The target was large ribosomal subunit protein uL13.

Target sequence: MRIINAEGLILGRLASKVAKMLLEGEEVVIVNAEKAVITGNRDVIFKKYKQRTELRTLTNPRRGPFYPKRSDEIVRRTIRGMLPWKTDRGRKAFKRLKVYVGIPKEFQGKELETIIEAHVSRLSRPKYVTVGEVAKFLGGKF

Starting minibinder sequence: DDDEYEDLFDNMFENMYKEEFDDEEKFKRLYRKAKRAFRKLKKKRSIDAIFDIMESFMDAYDGGEEFNFD

All complexes described here were modeled, so the contacts and binding outcomes are predictions rather than measurements.

## Variant 1

The binder's L at position 8, which rested on target P84, became K, and F at position 51, which lay against target S16, A19, K20 and L23, became H. For this variant, the predicted strength of binding stayed about the same, and the starting design remained the reference.

In a shifted pose, K8 hydrogen-bonded to the target backbone at G81 and L83, and H51 at M82. The new polar contacts may have only offset the lost hydrophobic packing.

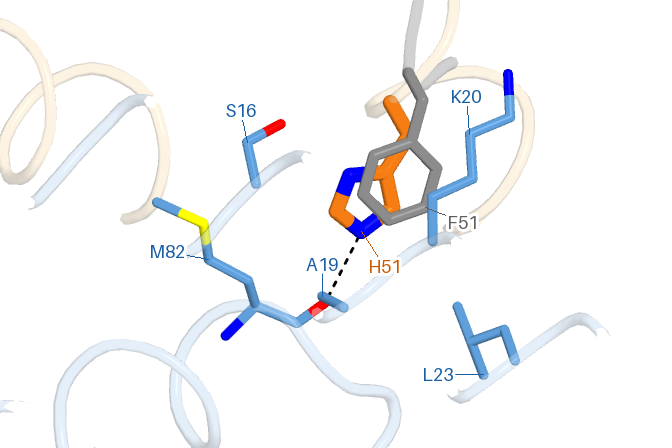
F to H at position 51, with the old side chain gray, the new one orange, and target S16, A19, K20, L23 and M82 blue. Only one of the repeated predictions is pictured each time, with dashes for its possible hydrogen bonds; the text follows the consensus of the predictions, so the two can differ.

## Variant 2

The mutations were E to Y at position 19, which had formed a salt bridge with target R52, and E to V at position 20, which had touched target T78 and hydrogen-bonded to the G12 backbone. When the binder took on both, the result was an improvement in predicted binding, and this became the reference.

The pose moved, placing Y19 against target Y49, R52 and Y67, and V20 against G12. Removing a charge from the close approach to G12 may have helped, though neither mutation was tested alone.

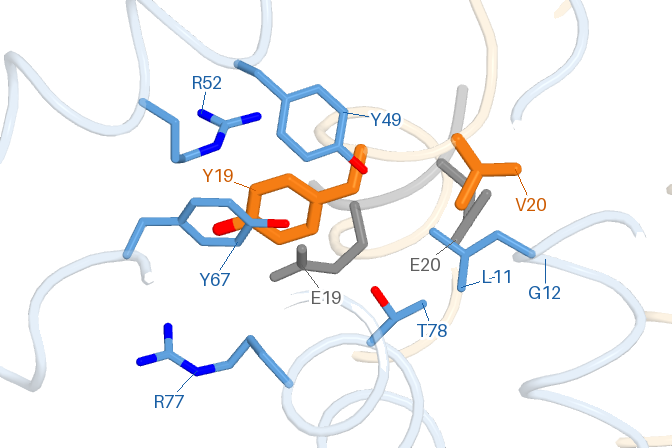
E to Y at position 19 and E to V at position 20, near target G12, Y49, R52 and Y67.

## Variant 3

Binder L8, beside target L83 and P84, changed to F. Its loop residue D22, which touched target G40 and V44 and bonded to the N41 backbone, changed to I. The pair was predicted to leave the binder holding the target more tightly, and both were carried forward.

F8 additionally reached target M82, while I22 settled among target I38, V44, I45, K48 and Y49. That largely hydrophobic patch plausibly suited isoleucine better than aspartate, although F8 may have contributed.

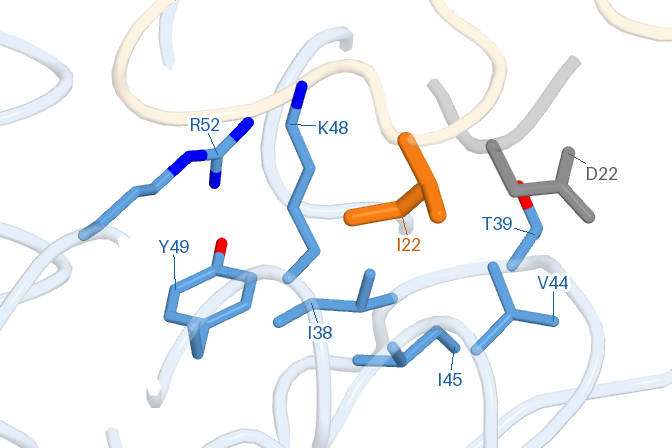
D to I at position 22, among target I38, V44, I45, K48 and Y49.

## Variant 4

This variant combined E to D at position 24, previously salt-bridged to target K48, with M to L at position 58, previously against target G12 and R13. Against the modeled target, these made for an essentially unchanged binder, and the reference stood.

D24 kept the salt bridge and L58 kept methionine's partners, as might be expected of conservative substitutions. Contacts elsewhere were both gained and lost.

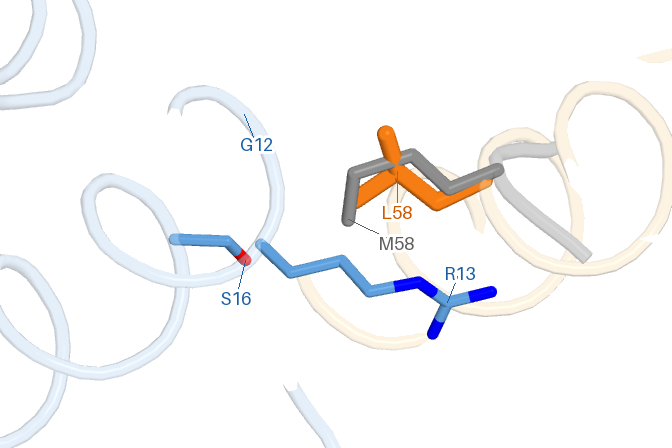
M to L at position 58, beside target G12, R13 and S16.

## Variant 5

Y to W at position 19 replaced a ring lying on target Y67, and M to L at position 58 again altered the contact with target G12 and R13. The pair had no clear effect on computed binding and was not kept.

W19 leaned on target R52 instead, while its backbone still bonded to Y49 and R52. L58 stayed on target R13. The larger ring apparently just traded one partner for another.

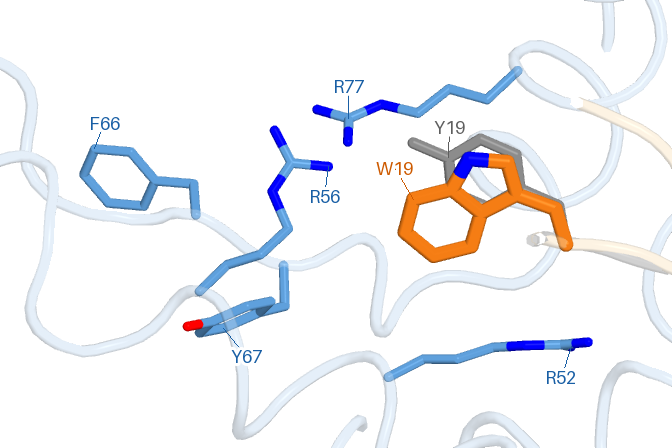
Y to W at position 19, near target R52, F66, Y67 and R77.

## Variant 6

The mutations were M to Y at position 58, next to target G12 and R13, and D to F at position 62, which had paired with target R13 and touched L123. Introducing them decreased predicted affinity, so the reference was retained.

Y58 hydrogen-bonded to the target's G12 backbone, and F62 spread across target I10, R13, T39 and L123. The added aromatic packing may not have repaid the lost salt bridge to R13.

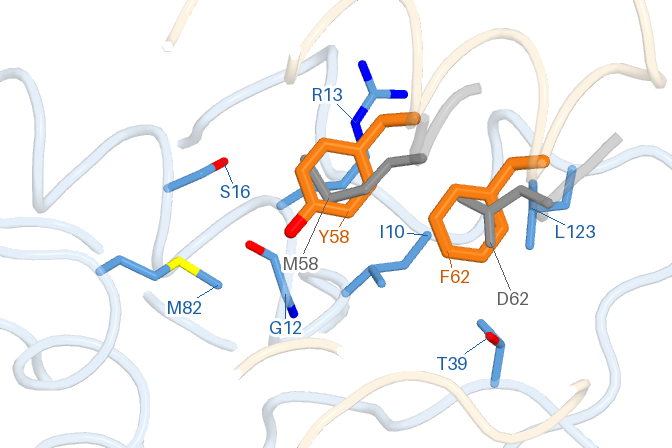
M to Y at position 58 and D to F at position 62, with target I10, G12, R13, T39 and L123.

## Variant 7

F to H at position 8 changed the ring against target M82, L83 and P84, while Y to E at position 19 restored the starting residue beside target Y67. For this variant, the predicted strength of binding grew, and it became the reference.

H8 hydrogen-bonded to the target's M82 backbone and stayed on P84. E19 still touched target Y67 and now formed a salt bridge with R77, rather than its original partner R52. Either polar interaction could explain the gain, and glutamate's value may have depended on the earlier pose shift.

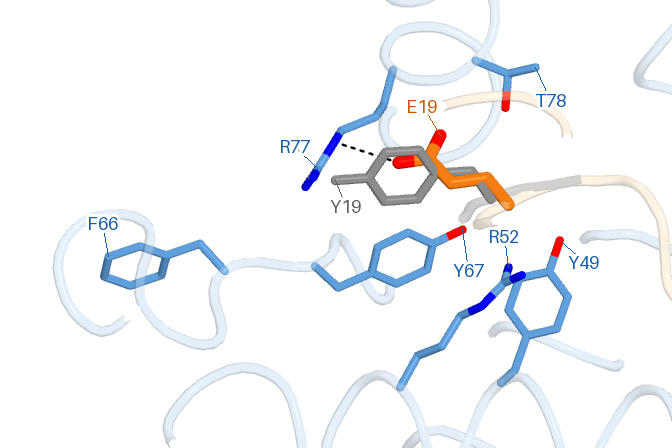
Y to E at position 19, near target Y49, R52, Y67 and R77.

## Variant 8

The binder received M to Y at position 12, which had touched target M82, and I to Y at position 22, which had nestled against target I38, V44 and I45. The result was a large loss of predicted binding, and neither mutation was kept.

Y12 retained M82 and bonded to target S16. Y22 lay on target T39, G40 and V44, away from I38 and I45, suggesting that the ring fitted the patch poorly. The binder also lost salt bridges to target R77 and K48, though it gained one to R52.

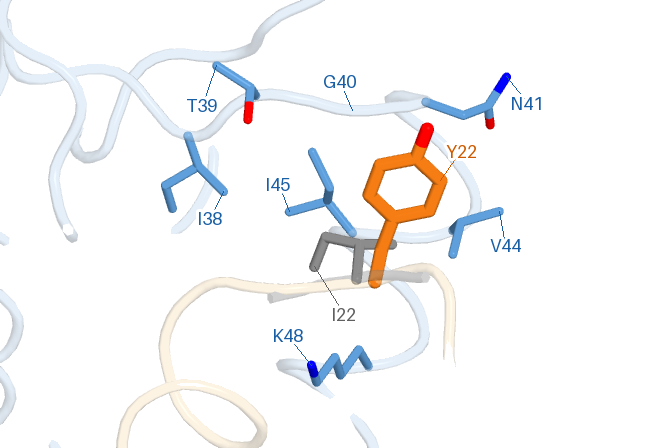
I to Y at position 22, with target I38, T39, G40, V44 and I45.

## Variant 9

H to R at position 8 replaced the contact with target M82 and P84, and F to E at position 21 altered a loop residue whose backbone bonded to target K48. By prediction, these left the binder holding the target far less tightly, and the reference stood.

The binder could not be placed reliably, so contacts could not explain the result.

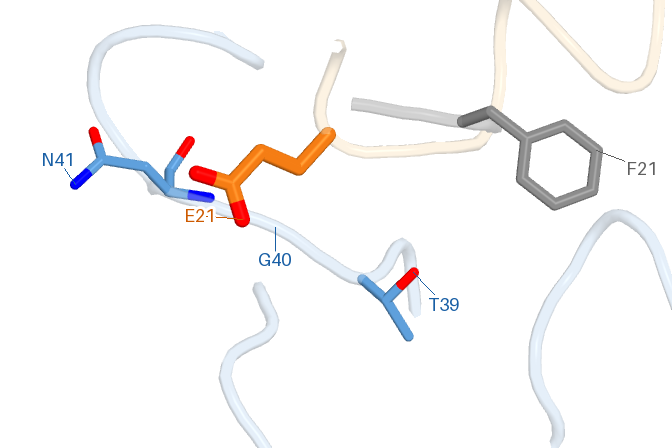
F to E at position 21, with the old binder overlaid on the new pose near target T39, G40 and N41.

## Variant 10

The mutations were K to F at position 18, whose backbone bonded to target R52, and M to F at position 54, which only grazed target S16. They made for a binder of about equal predicted strength and were not adopted.

F18 preserved the backbone bond, and F54 reached target G12, S16 and M82. The contacts did not explain why this extra packing brought no benefit.

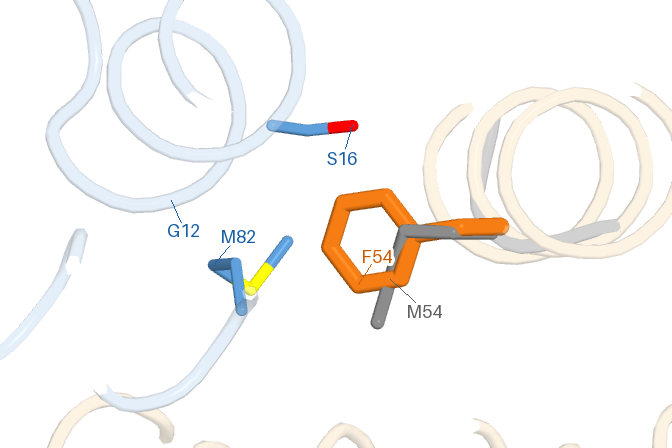
M to F at position 54, beside target G12, S16 and M82.

## Variant 11

V to E at position 20 and I to D at position 22 both restored starting residues. V20 had lightly brushed target G12, I38, Y49, R52 and T78, while I22 had sat on target I38, V44 and I45. The combination was computed to be strongly unfavorable and was dropped.

The pose shifted, with E20 bonding to the target backbone at L11 and G12, and D22 touching only G40. Binder E19 lost its salt bridge to target R77. Leaving the hydrophobic patch and partly burying carboxylates likely cost more than the new hydrogen bonds returned.

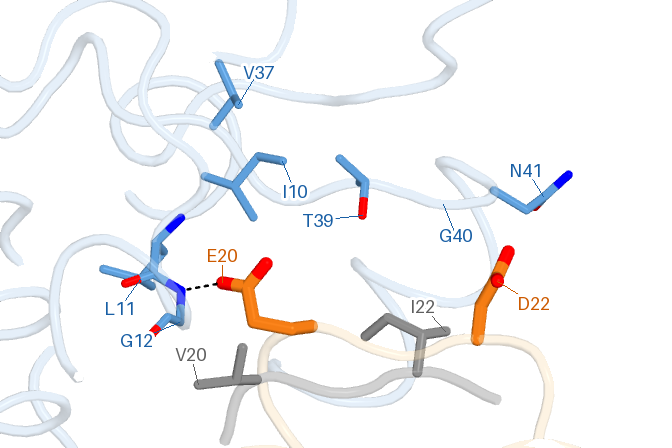
V to E at position 20 and I to D at position 22, near target I10, L11, G12, T39 and G40.

## Variant 12

M to K at position 16 changed a residue lying on target G12 and M82, and D to Y at position 59 changed a salt-bridge partner of target R13. Introducing them sharply decreased predicted affinity, and the reference remained.

No dependable binding arrangement emerged. A charge at a nonpolar contact and the removal of an acid beside R13 were both plausible causes.

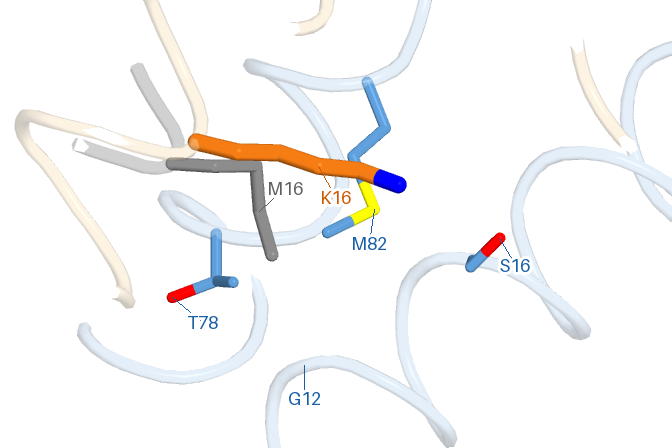
M to K at position 16, with target G12, S16, T78 and M82.

## Variant 13

This variant carried E to N at position 4, which had skimmed target T87, and E to H at position 19, which had engaged target Y49, Y67 and R77. The predicted strength of binding probably shrank, and the mutations were not kept.

N4 made no lasting target contact. H19 kept Y67 and the backbone bond to Y49 but lacked the R77 salt bridge, tentatively suggesting that negative charge mattered here.

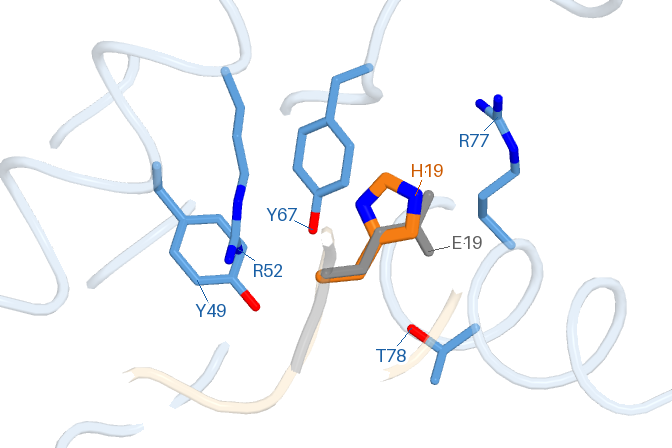
E to H at position 19, near target Y49, R52, Y67 and R77.

## Variant 14

The mutations were M to H at position 54, in marginal contact with target S16, and E to Q at position 55, which had formed salt bridges with target R13 and K17 and bonded to S16. Taking on both produced no appreciable change in modeled binding, so the reference stood.

H54 hydrogen-bonded to target S16 and Q55 to K17, perhaps compensating for the lost salt bridges.

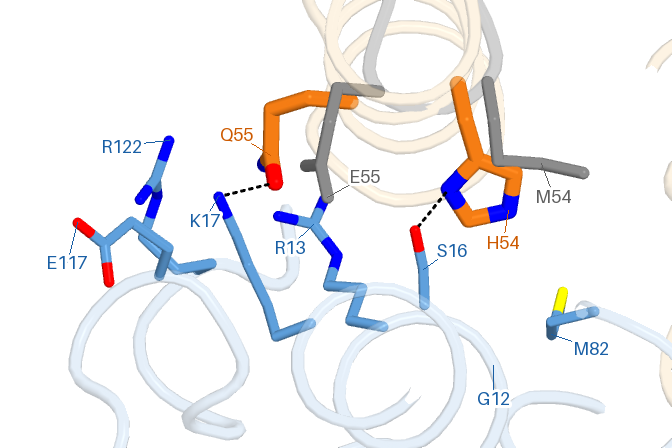
M to H at position 54 and E to Q at position 55, beside target R13, S16 and K17.

## Variant 15

H to V at position 8 replaced the residue touching target P84 and bonding to the M82 backbone. K to Y at position 18 altered one whose backbone bonded to target R52. Together they were predicted to leave the binder attached far less tightly, and were not kept.

V8 still touched P84, but its side chain could not hydrogen-bond. Y18 gained target R63, while the binder's N15, M16 and E19 lost interactions with target G81, G12 and Y49, respectively. The first helix may therefore have sat less well.

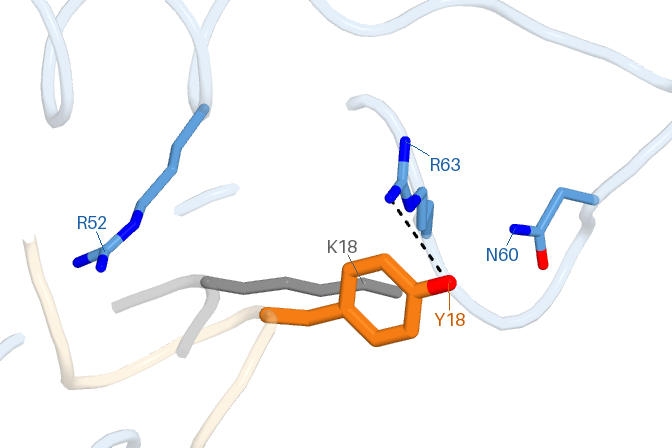
K to Y at position 18, near target R52, N60 and R63.

## The final design and what the predictions favored

The best design was variant 7, predicted to bind far better than the start, with moderate confidence in its modeled interface. Its net mutations were L to H at position 8, E to V at position 20 and D to I at position 22.

Final sequence: DDDEYEDHFDNMFENMYKEVFIDEEKFKRLYRKAKRAFRKLKKKRSIDAIFDIMESFMDAYDGGEEFNFD

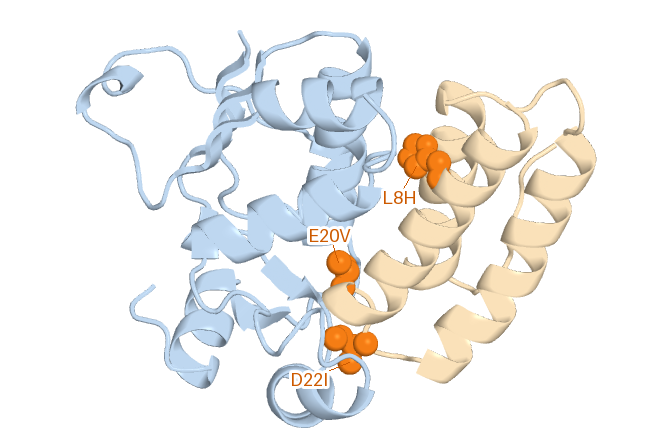
The final complex, with the target pale blue, the binder pale orange and side chains that differ from the start as orange spheres.

Because mutations came in pairs, preferences at single positions remained inferences. On the binder's first helix and following loop, the predictions favored histidine at 8 to bond with the target's M82 backbone, an acid at 19 facing target R77, a small nonpolar residue at 20, and a branched hydrophobic residue at 22 for target I38, V44 and I45. Binder M12, N15 and M16 supported this face around target G12, G81 and M82.

On the third helix, the favored design kept F51 against the target helix spanning S16 to L23, with acids at 48, 55, 59 and 62 facing target K20, K17 and R13. Positions 54 and 55 tolerated neutral hydrogen-bonding residues, and 58 tolerated leucine. The predictions disfavored combinations that put charge at 16 or 20 through 22, tyrosine at 12 and 22, arginine or valine at 8, or aromatic rings in place of the acids at 59 and 62.